# Engineering an antibody Fv against antibiotic biosynthesis monooxygenase

The target is antibiotic biosynthesis monooxygenase from Pseudomonadota.

Target sequence: MSNSVKIIAILTARPGKAEALGTLLDSMVAPSRAEPGNLRWDVWQDQNDPGLFVLDELYTDGEAVIAHRETPHFRNYFSKINDLAERTALVLGSVHVA

Starting Fv, with heavy (HC) and light (LC) chains each numbered sequentially: VH: QVQLQESGPGLVKPSETLSLTCTVSGFEHDEQPAHWVRQAPGKGLEWLGVISLYGFTVYNTPFTSRLTISVDTSKNQFSLKLSSVTAADTAVYYCARDDLSFEAHWGQGTLVTVSS VL: EIVLTQSPDFQSVTPKEKVTITCRASQSVGTDLHWYQQKPDQSPKLLIKHASTLASGIPSRFSGSGSGTDFTLTINSLEAEDAATYYCQQKEYFPRTFGQGTKLEIK

The two are predicted to dock like this:
């Protein structure tokens, strides 16, 4: 796991867009988890703000991240996400991971 | 609209390092990686490698010891360095990327000749 | 690495004829197989994406088919401007690979 890459994406739905955002994120789950280098692709929602989602992604290495970005499901997601949400993505390496 | 332009010296001496830059204009922040491809005169296309905006790279196997691809996001530039060149490295070098709709965008290419 | 083998290497064809070019992969690439056209002194131009989808601006006389290991590019009613070299490329695995190319000339 020393080469693994974590991605945390924070998505804040634009006004009136939370349902459409949730639907888009639902569409990503199965295809992302099916990628050979994907170890995790989870959607979390804030318990107080139903328009606030967090993606918890884990990949075997940087090659797997490149492959993810080039998939049809990522490209579809990315073509729509700016209209639905404000997005911040963090691409992270391990410091202390169990 | 996205445009890619390769630049660098057209002539490189054997054993030296070939260095090229790809400048991307009209860049959308779509997180799509950039690829380098070359074509020796009269030969086919050869994929060299790819780099993400985060600096992750994959190199084609024959080049792993000689090739370095890098990115400077502040300048919208991708760079290629190929060390210890020989005449076999004479080629037109292209940078390329797909957009979010899987449409391919290639630079015009730049010829690099390796000669004494 | 995935080896892509095109057939034929070269073909001289009469305008208005149907042309078929094949690409065989050494192992399955699903539908992640793409076709490019390259004219002399030009960059490659995408023709077909994902085995069968026409790229933007490409004439309907071009079509693609196949999945897995066997793929076909077809040009119905060849035109003089179609004289070029054609390459298949797989994007399923790293390293990305190209076929060796098929050169078409018009007679």
């Amino acid at each position: 796991m020393s080469n693994s890459v974590k991605i945390i994406a924070i998505l804040t739905a634009r006004p009136g867009k939370a349902e459409a955002l949730g639907t888009l994120l639902d569409s990503m789950v199965a295809p992302s988890r099916a990628e050979p280098g994907n170890l995790r692709w989870d959607v979390w929602q804030d318990q107080n703000d139903p328009g606030l989602f967090v993606l918890d992604e884990l990949y075997t290495d940087g090659e797997a991240v490149i492959a993810h970005r080039e998939t049809p499901h990522f490209r579809n997601y990315f073509s729509k996400i700016n209209d639905l949400a404000e997005r911040t993505a963090l691409v992270l390496g391990s410091v202390h991971v169990a | 609209q996205v445009q890619l332009q390769e630049s660098g010296p057209g002539l490189v001496k054997p054993s030296e390092t070939l260095s090229l830059t790809c400048t991307v204009s009209g860049f959308e922040h779509d997180e799509q990686p950039a690829h380098w491809v070359r074509q020796a005169p009269g030969k086919g296309l050869e994929w060299l490698g790819v780099i993400s905006l985060y600096g992750f790279t994959v190199y084609n196997t024959p080049f792993t010891s000689r090739l370095t691809i890098s990115v400077d996001t502040s300048k919208n530039q991708f760079s290629l360095k190929l060390s210890s060149v020989t005449a076999a490295d004479t080629a037109v070098y292209y940078c390329a990327r797909d957009d979010l709709s899987f449409e391919a965008h290639w630079g015009q290419g730049t010829l690099v000749t390796v000669s004494s | 690495e995935i080896v892509l083998t095109q057939s034929p290497d070269f073909q001289s064809v009469t305008p208005k004829e149907k042309v078929t070019i094949t690409c065989r992969a050494s192992q399955s690439v699903g539908t992640d197989l793409h076709w490019y056209q390259q004219k002399p002194d030009q960059s490659p131009k995408l023709l077909i994406k994902h085995a069968s989808t026409l790229a933007s601006g490409i004439p309907s006389r071009f079509s693609g088919s196949g999945s897995g290991t066997d793929f076909t590019l077809t040009i119905n009613s060849l035109e003089a401007e179609d004289a070029a070299t054609y390459y298949c490329q797989q994007k399923e695995y790293f390293p990305r690979t190209f076929g060796q190319g098929t050169k078409l000339e018009i007679k």

Structures and outcomes alike are computed rather than measured, each effect coming from a comparison of predicted interfaces.

## The CDR3 loops and CDR-H2

Step 1 takes the starting Fv as its template. With LC E92N in place, predicted binding stays about level. Neither glutamate nor asparagine at this CDR-L3 position makes a lasting contact with the target, which probably explains why removing the charge matters little. The template is unchanged.

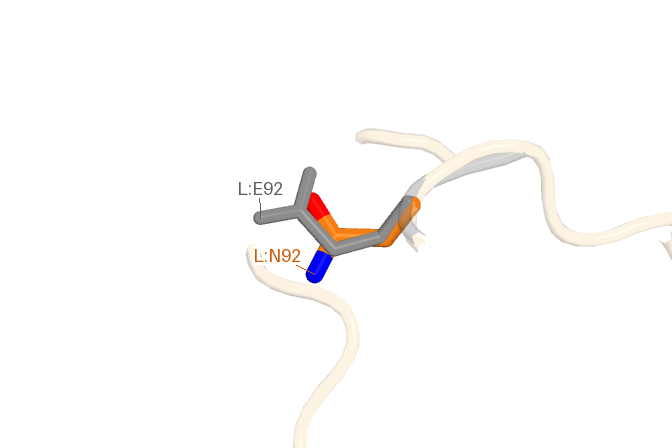
LC E92N, with the old side chain gray and the new one orange; target residues, blue in the close-ups, are too distant to appear here. These views use one predicted model apiece and draw its polar contacts as dashes; the text counts only contacts that most of the models share.

When HC Y54F and LC F94M are modeled together in step 2, the complex is greatly destabilized. In the template, HC Tyr54 rests against target Val91, and LC Phe94 against target Glu63, Ile66 and Ala67. One substitution removes a hydroxyl, and the other trades a ring for a flexible chain. The variant cannot be placed reliably on the target, and the loss cannot be assigned to either change. Both are discarded.

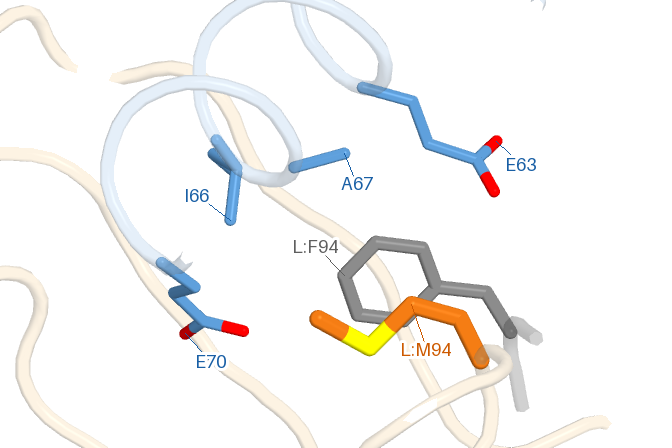
LC F94M beside target Glu63, Ile66, Ala67 and Glu70.

With HC L100N in step 3, the prediction is that the Fv plausibly binds worse. Leu100 in CDR-H3 lies against Arg75, Phe78 and Ser79 on a target helix, whereas asparagine only grazes them. A smaller, polar amide seems a poor replacement for hydrocarbon beside an aromatic ring and the stem of an arginine. Leucine stays.

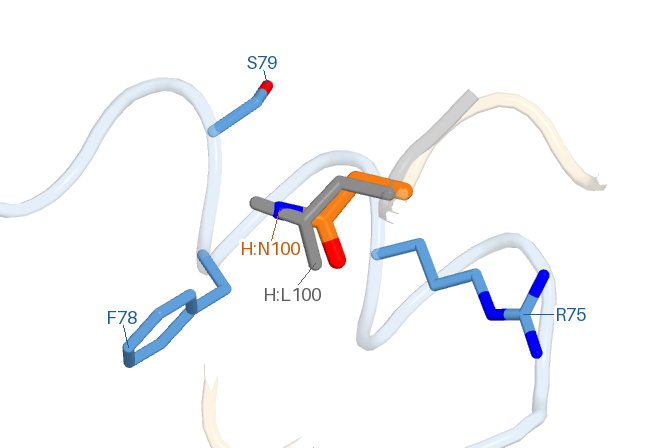
HC L100N with target Arg75, Phe78 and Ser79.

If HC F56Q is made, as in step 4, binding is expected to be poorer. Phe56 in CDR-H2 covers a nonpolar target patch formed by Val5, Gly62, Val65, Ile66 and Val91. Glutamine still reaches target Gly62 and Ile66 but loses the valines, suggesting that the patch needs a broad hydrophobic partner. The template keeps phenylalanine.

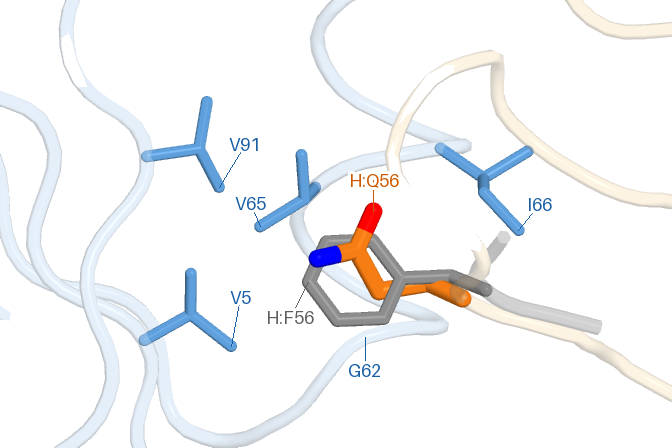
HC F56Q with target Val5, Gly62, Val65, Ile66 and Val91.

## CDR-H1 and CDR-L3

In step 5, the Fv with HC D30F is predicted to underperform the template by a wide margin. Asp30 in CDR-H1 only brushes target Phe74 and Phe78. An added ring might seem suited to these neighbors, yet the variant finds no dependable binding orientation. Such light contacts do not explain the loss, and aspartate is retained.

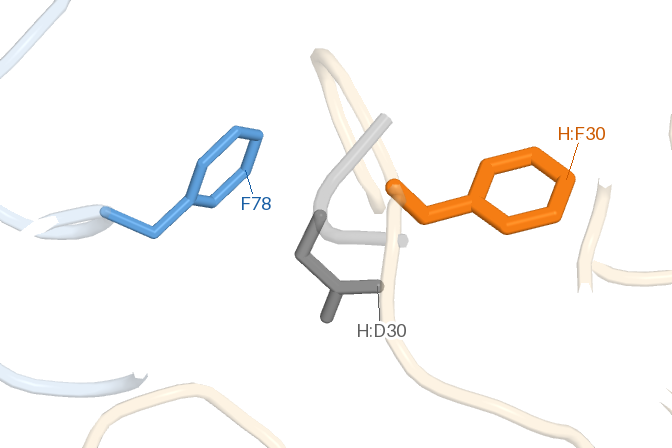
HC D30F near target Phe78.

With LC F94W in place in step 6, predicted binding falls. Tryptophan preserves the packing of LC Phe94 against target Glu63 and Ile66 but loses Ala67. The larger indole may sit less snugly along this helix, so aromatic character alone appears insufficient. Phenylalanine remains.

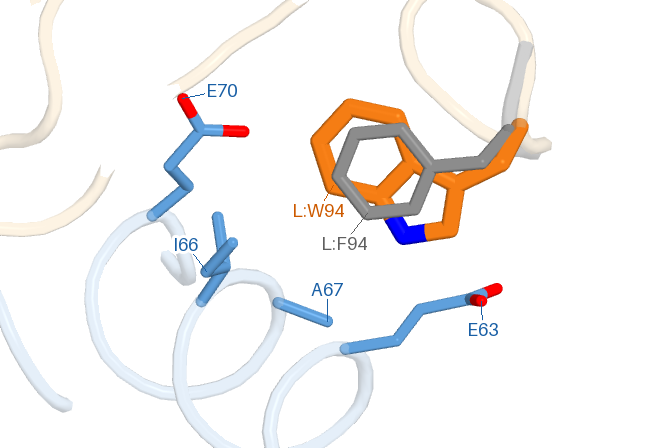
LC F94W beside target Glu63, Ile66, Ala67 and Glu70.

When HC E31W is modeled in step 7, the complex is destabilized. HC Glu31 forms salt bridges with target Arg69 and Arg87 and leans on Phe78, while tryptophan offers only a backbone hydrogen bond to Arg69. HC Pro33 gains packing against that arginine, but HC Gln32 loses its hydrogen bond to the arginine's backbone. Lost charge pairing is the likely cost, and glutamate is kept.

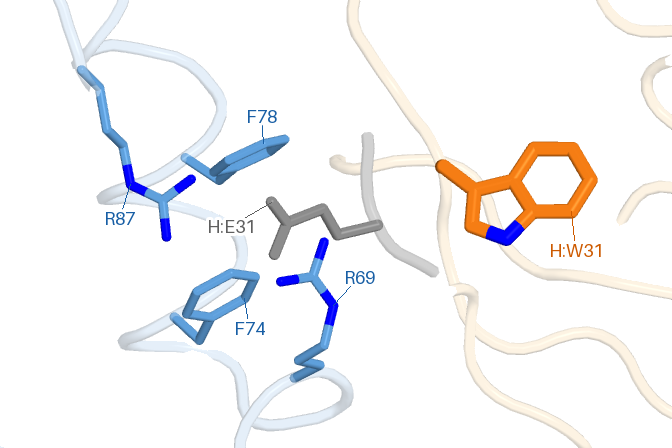
HC E31W among target Arg69, Phe74, Phe78 and Arg87.

With HC H29D in step 8, the modeled Fv plausibly binds better. Histidine and aspartate both merely skim target Phe78. The contact gained lies in CDR-H3, where HC Asp98 now packs against target Arg75. The benefit may therefore be indirect, arising from loop positioning or from added negative charge facing a site rich in arginine. This variant becomes the template.

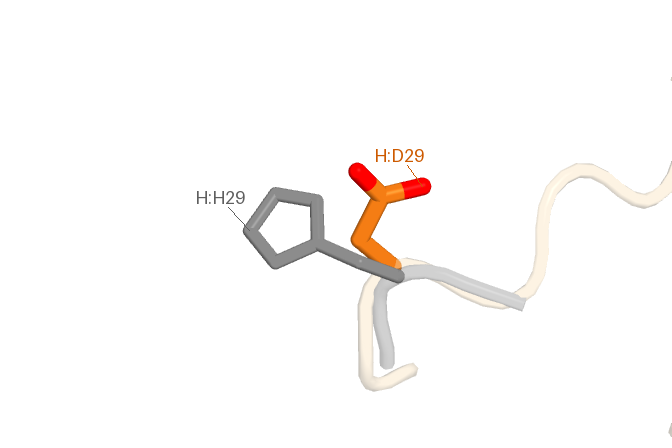
HC H29D, with no target residue near enough to be drawn.

## The loops around target Ile66, Glu70 and Arg75

If HC Q32W and HC F102Y are made together, as in step 9, binding is expected to be far poorer. HC Gln32 hydrogen bonds to target Arg75 and the backbone of Arg69; tryptophan simply packs against target Arg69, Phe74 and Arg75. At HC position 102, tyrosine keeps the packing against target Pro72 and Arg75, loses that against Thr71, and hydrogen bonds to the backbone of Glu70 and Thr71.

Nearby, HC Asp29 settles against target Phe78 and the backbone of HC Asp99 bonds to target Arg75, but HC Asp98 and Leu100 stop packing against that arginine. Disruption around it may outweigh the new contacts, although the effects of the substitutions cannot be separated. Neither is adopted.

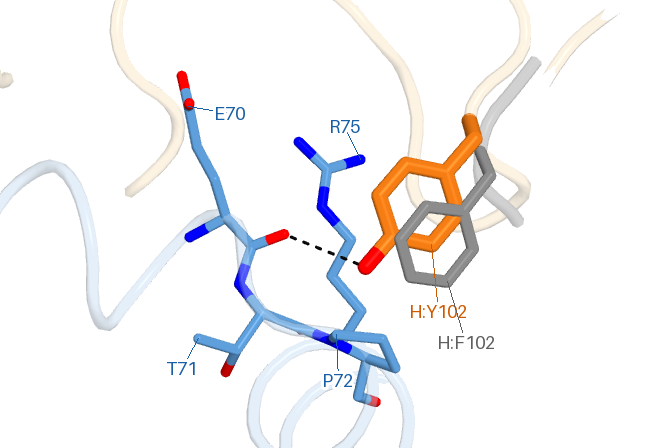
HC F102Y with target Glu70, Thr71, Pro72 and Arg75.

In step 10, the Fv with HC S52G and LC R96S is predicted to fall far short of the template. HC Ser52 ordinarily touches target Ile66, and LC Arg96 forms a salt bridge with target Glu70. Glycine may loosen CDR-H2, and serine cannot supply the charge. Without a trustworthy model of the variant complex, either explanation remains open. The template stands.

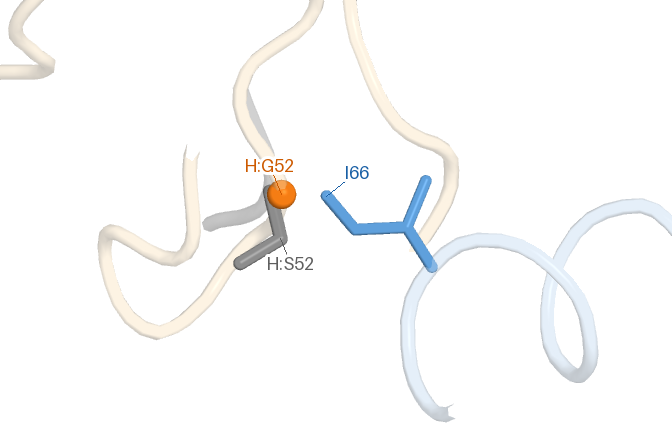
HC S52G near target Ile66, with the variant superimposed on the template's pose.

With HC L53Y in place in step 11, computed binding falls. Neither side chain at this CDR-H2 position engages the target consistently, so the contacts leave the result unexplained. Leucine is retained.

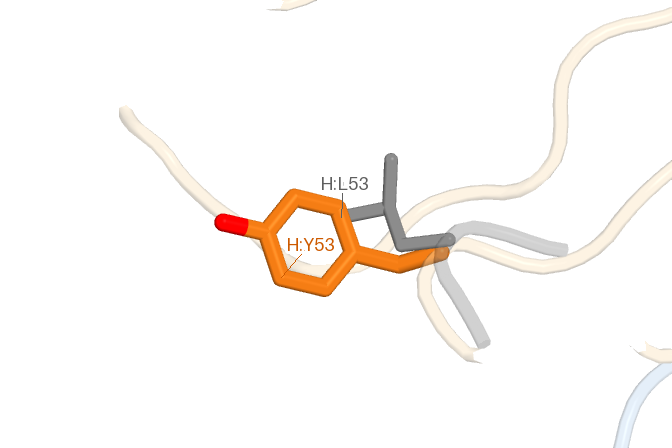
HC L53Y, with no target residue within drawing range.

When HC V58P and HC L100Y are modeled in step 12, the complex is strongly destabilized. In the template, HC Val58 meets target Glu63, and HC Leu100 meets target Arg75, Phe78 and Ser79. The variant's placement is too uncertain to define new contacts. Proline could distort the backbone and tyrosine could crowd the target helix, but neither is tested alone. Both are dropped.

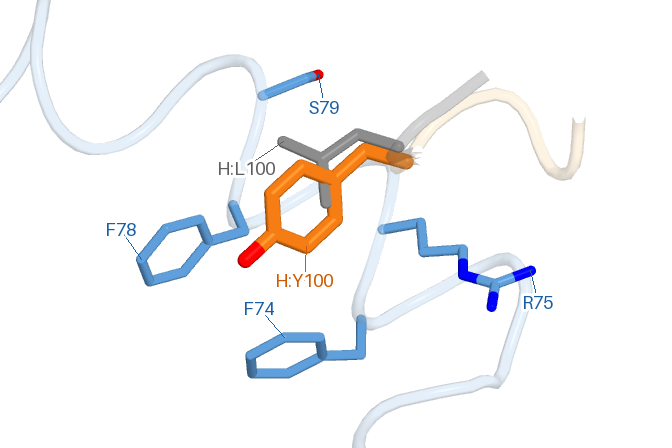
HC L100Y overlaid on the template's pose, with target Phe74, Arg75, Phe78 and Ser79.

With LC R96Y in step 13, the prediction suggests that the Fv binds worse. The salt bridge to target Glu70 becomes a hydrogen bond, and LC Lys91 now lies close to the similarly charged target Arg75. A neutral hydroxyl apparently cannot replace arginine opposite the carboxylate, and repulsion may add to the cost. Arginine stays.

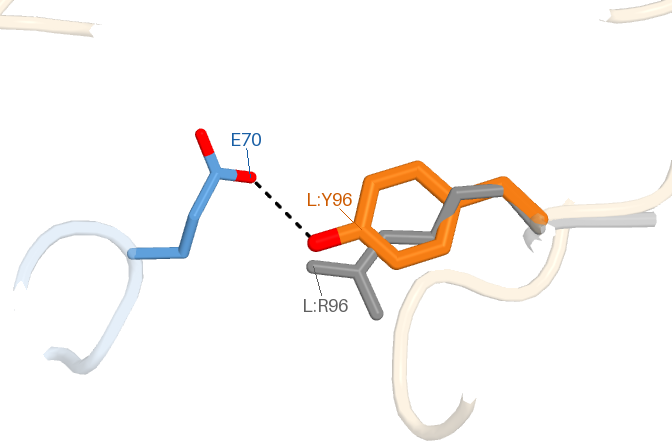
LC R96Y opposite target Glu70.

## The heavy chain near target Arg69

If HC P33E is made, as in step 14, binding is expected to be comparable. HC Pro33 rests against target Ile66 and Glu70. Glutamate packs against target Ile66 and Arg69 and forms salt bridges with Arg69 and Arg75, but brings its negative charge near Glu70. HC Asp29 also gains packing, and HC Glu31 and Asp99 gain backbone hydrogen bonds.

In exchange, HC Gln32 loses its bond to the backbone of target Arg69, and HC Asp98 loses its salt bridge and packing with target Arg75. The new acid seems largely to take over partners that its neighbors already hold, so gains and losses cancel. The template keeps proline.

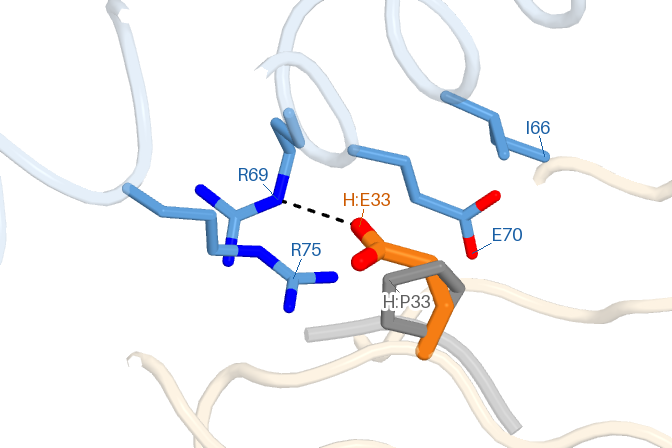
HC P33E among target Ile66, Arg69, Glu70 and Arg75.

In step 15, the Fv with HC Y54D is predicted to outbind the template. Aspartate preserves the tyrosine's contact with target Val91 and adds a salt bridge to Arg69, while HC Glu31 gains packing against target Phe74. Unlike the glutamate of step 14, this acid reaches the arginine without displacing existing contacts, which probably accounts for the gain. The substitution joins HC H29D in the template.

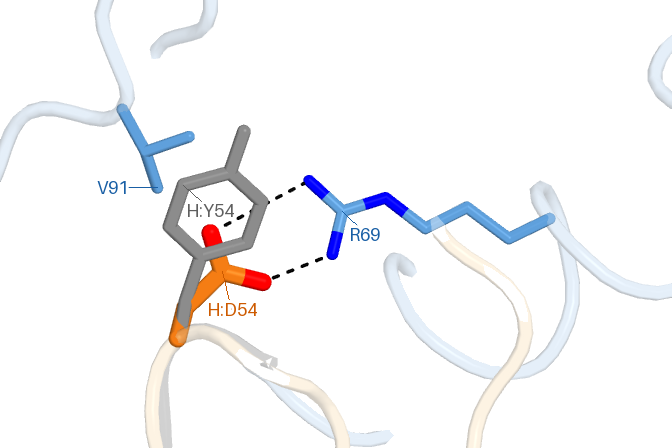
HC Y54D with target Arg69 and Val91.

## CDR-H2 and the light-chain loops

With HC V50L and LC R96N in place in step 16, predicted binding falls sharply. Leucine contacts target Ile66 as valine does, but asparagine loses the salt bridge to target Glu70 and finds no stable partner. HC Asp30 also loses packing against target Phe78, as does HC Glu31 against target Arg69 and Phe74. The missing charge probably contributes, given step 13, although a cost from leucine cannot be excluded. Neither substitution is carried forward.

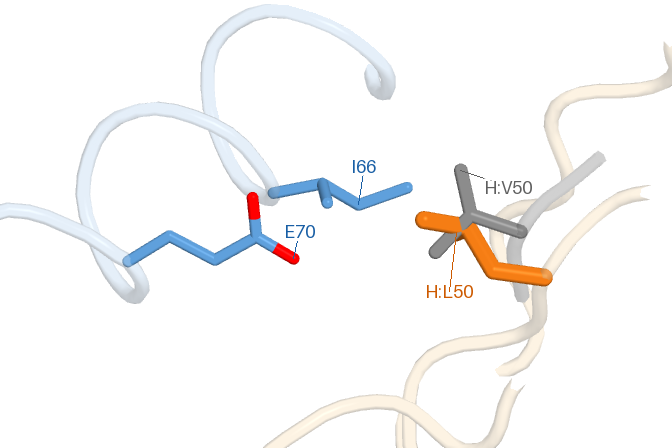
HC V50L near target Ile66 and Glu70.

When LC T31S and LC D32N are modeled in step 17, the complex is stabilized. The pair removes a methyl group and a negative charge from CDR-L1, but neither position has a persistent target contact before or after. The contacts do not explain the gain, and neither substitution can be credited alone. Both enter the template.

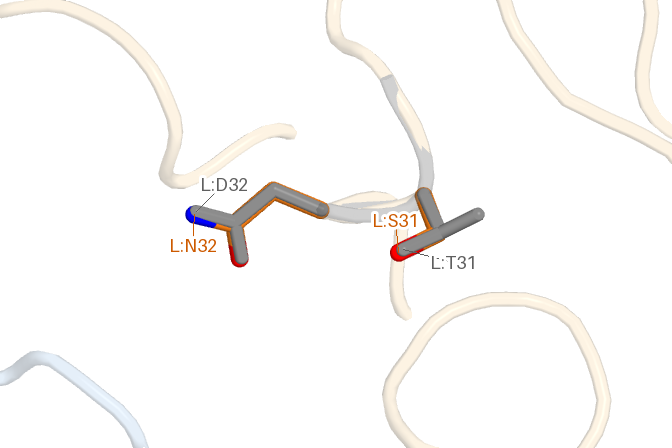
LC T31S and LC D32N, with no target residue close enough to show.

## The whole interface

The best design overall carries HC H29D, HC Y54D, LC T31S and LC D32N. It is predicted to bind far better than the starting Fv, and its interface is modeled with confidence.

Final sequence: VH: QVQLQESGPGLVKPSETLSLTCTVSGFEDDEQPAHWVRQAPGKGLEWLGVISLDGFTVYNTPFTSRLTISVDTSKNQFSLKLSSVTAADTAVYYCARDDLSFEAHWGQGTLVTVSS VL: EIVLTQSPDFQSVTPKEKVTITCRASQSVGSNLHWYQQKPDQSPKLLIKHASTLASGIPSRFSGSGSGTDFTLTINSLEAEDAATYYCQQKEYFPRTFGQGTKLEIK

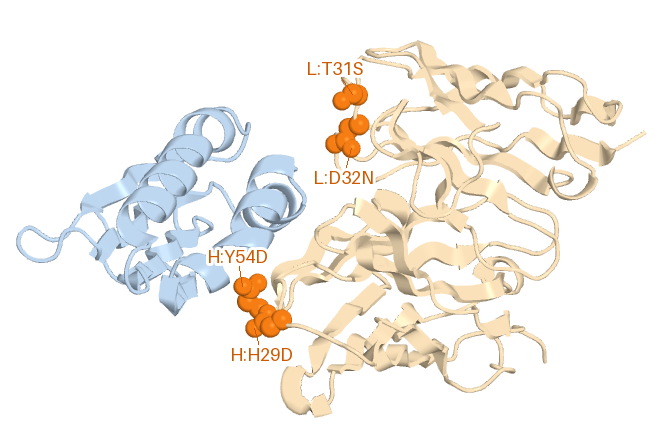
The final complex, with the target pale blue, the Fv pale orange and the side chains that differ from the start as orange spheres.

The predictions favor a binder that complements the target's charges. Acidic side chains at HC positions 31 and 54 meet target Arg69, with the former also reaching Arg87. HC Asp98 pairs with target Arg75, and the amide of HC Gln32 links that residue with the backbone of target Arg69. Target Glu70 calls for a positive partner at LC position 96, accompanied by a hydrogen bond from HC His35. Every variant lacking LC Arg96 is predicted to bind less well.

Around these charges, the predictions favor hydrophobic side chains of fitting size: phenylalanine at HC position 56 over the target's valine-rich patch, phenylalanine at LC position 94 beside target Ile66 and Ala67, and leucine at HC position 100 against target Phe78. At the periphery, they prefer aspartate at HC positions 29 and 30 and the LC Ser31 and Asn32 pair, for reasons the contacts do not settle.

The same predictions argue against polar replacements at HC positions 56 and 100, tryptophan at HC position 31 or LC position 94, and new aromatic rings at HC positions 30 and 53. An added salt bridge appears most useful when the neighboring interactions survive it.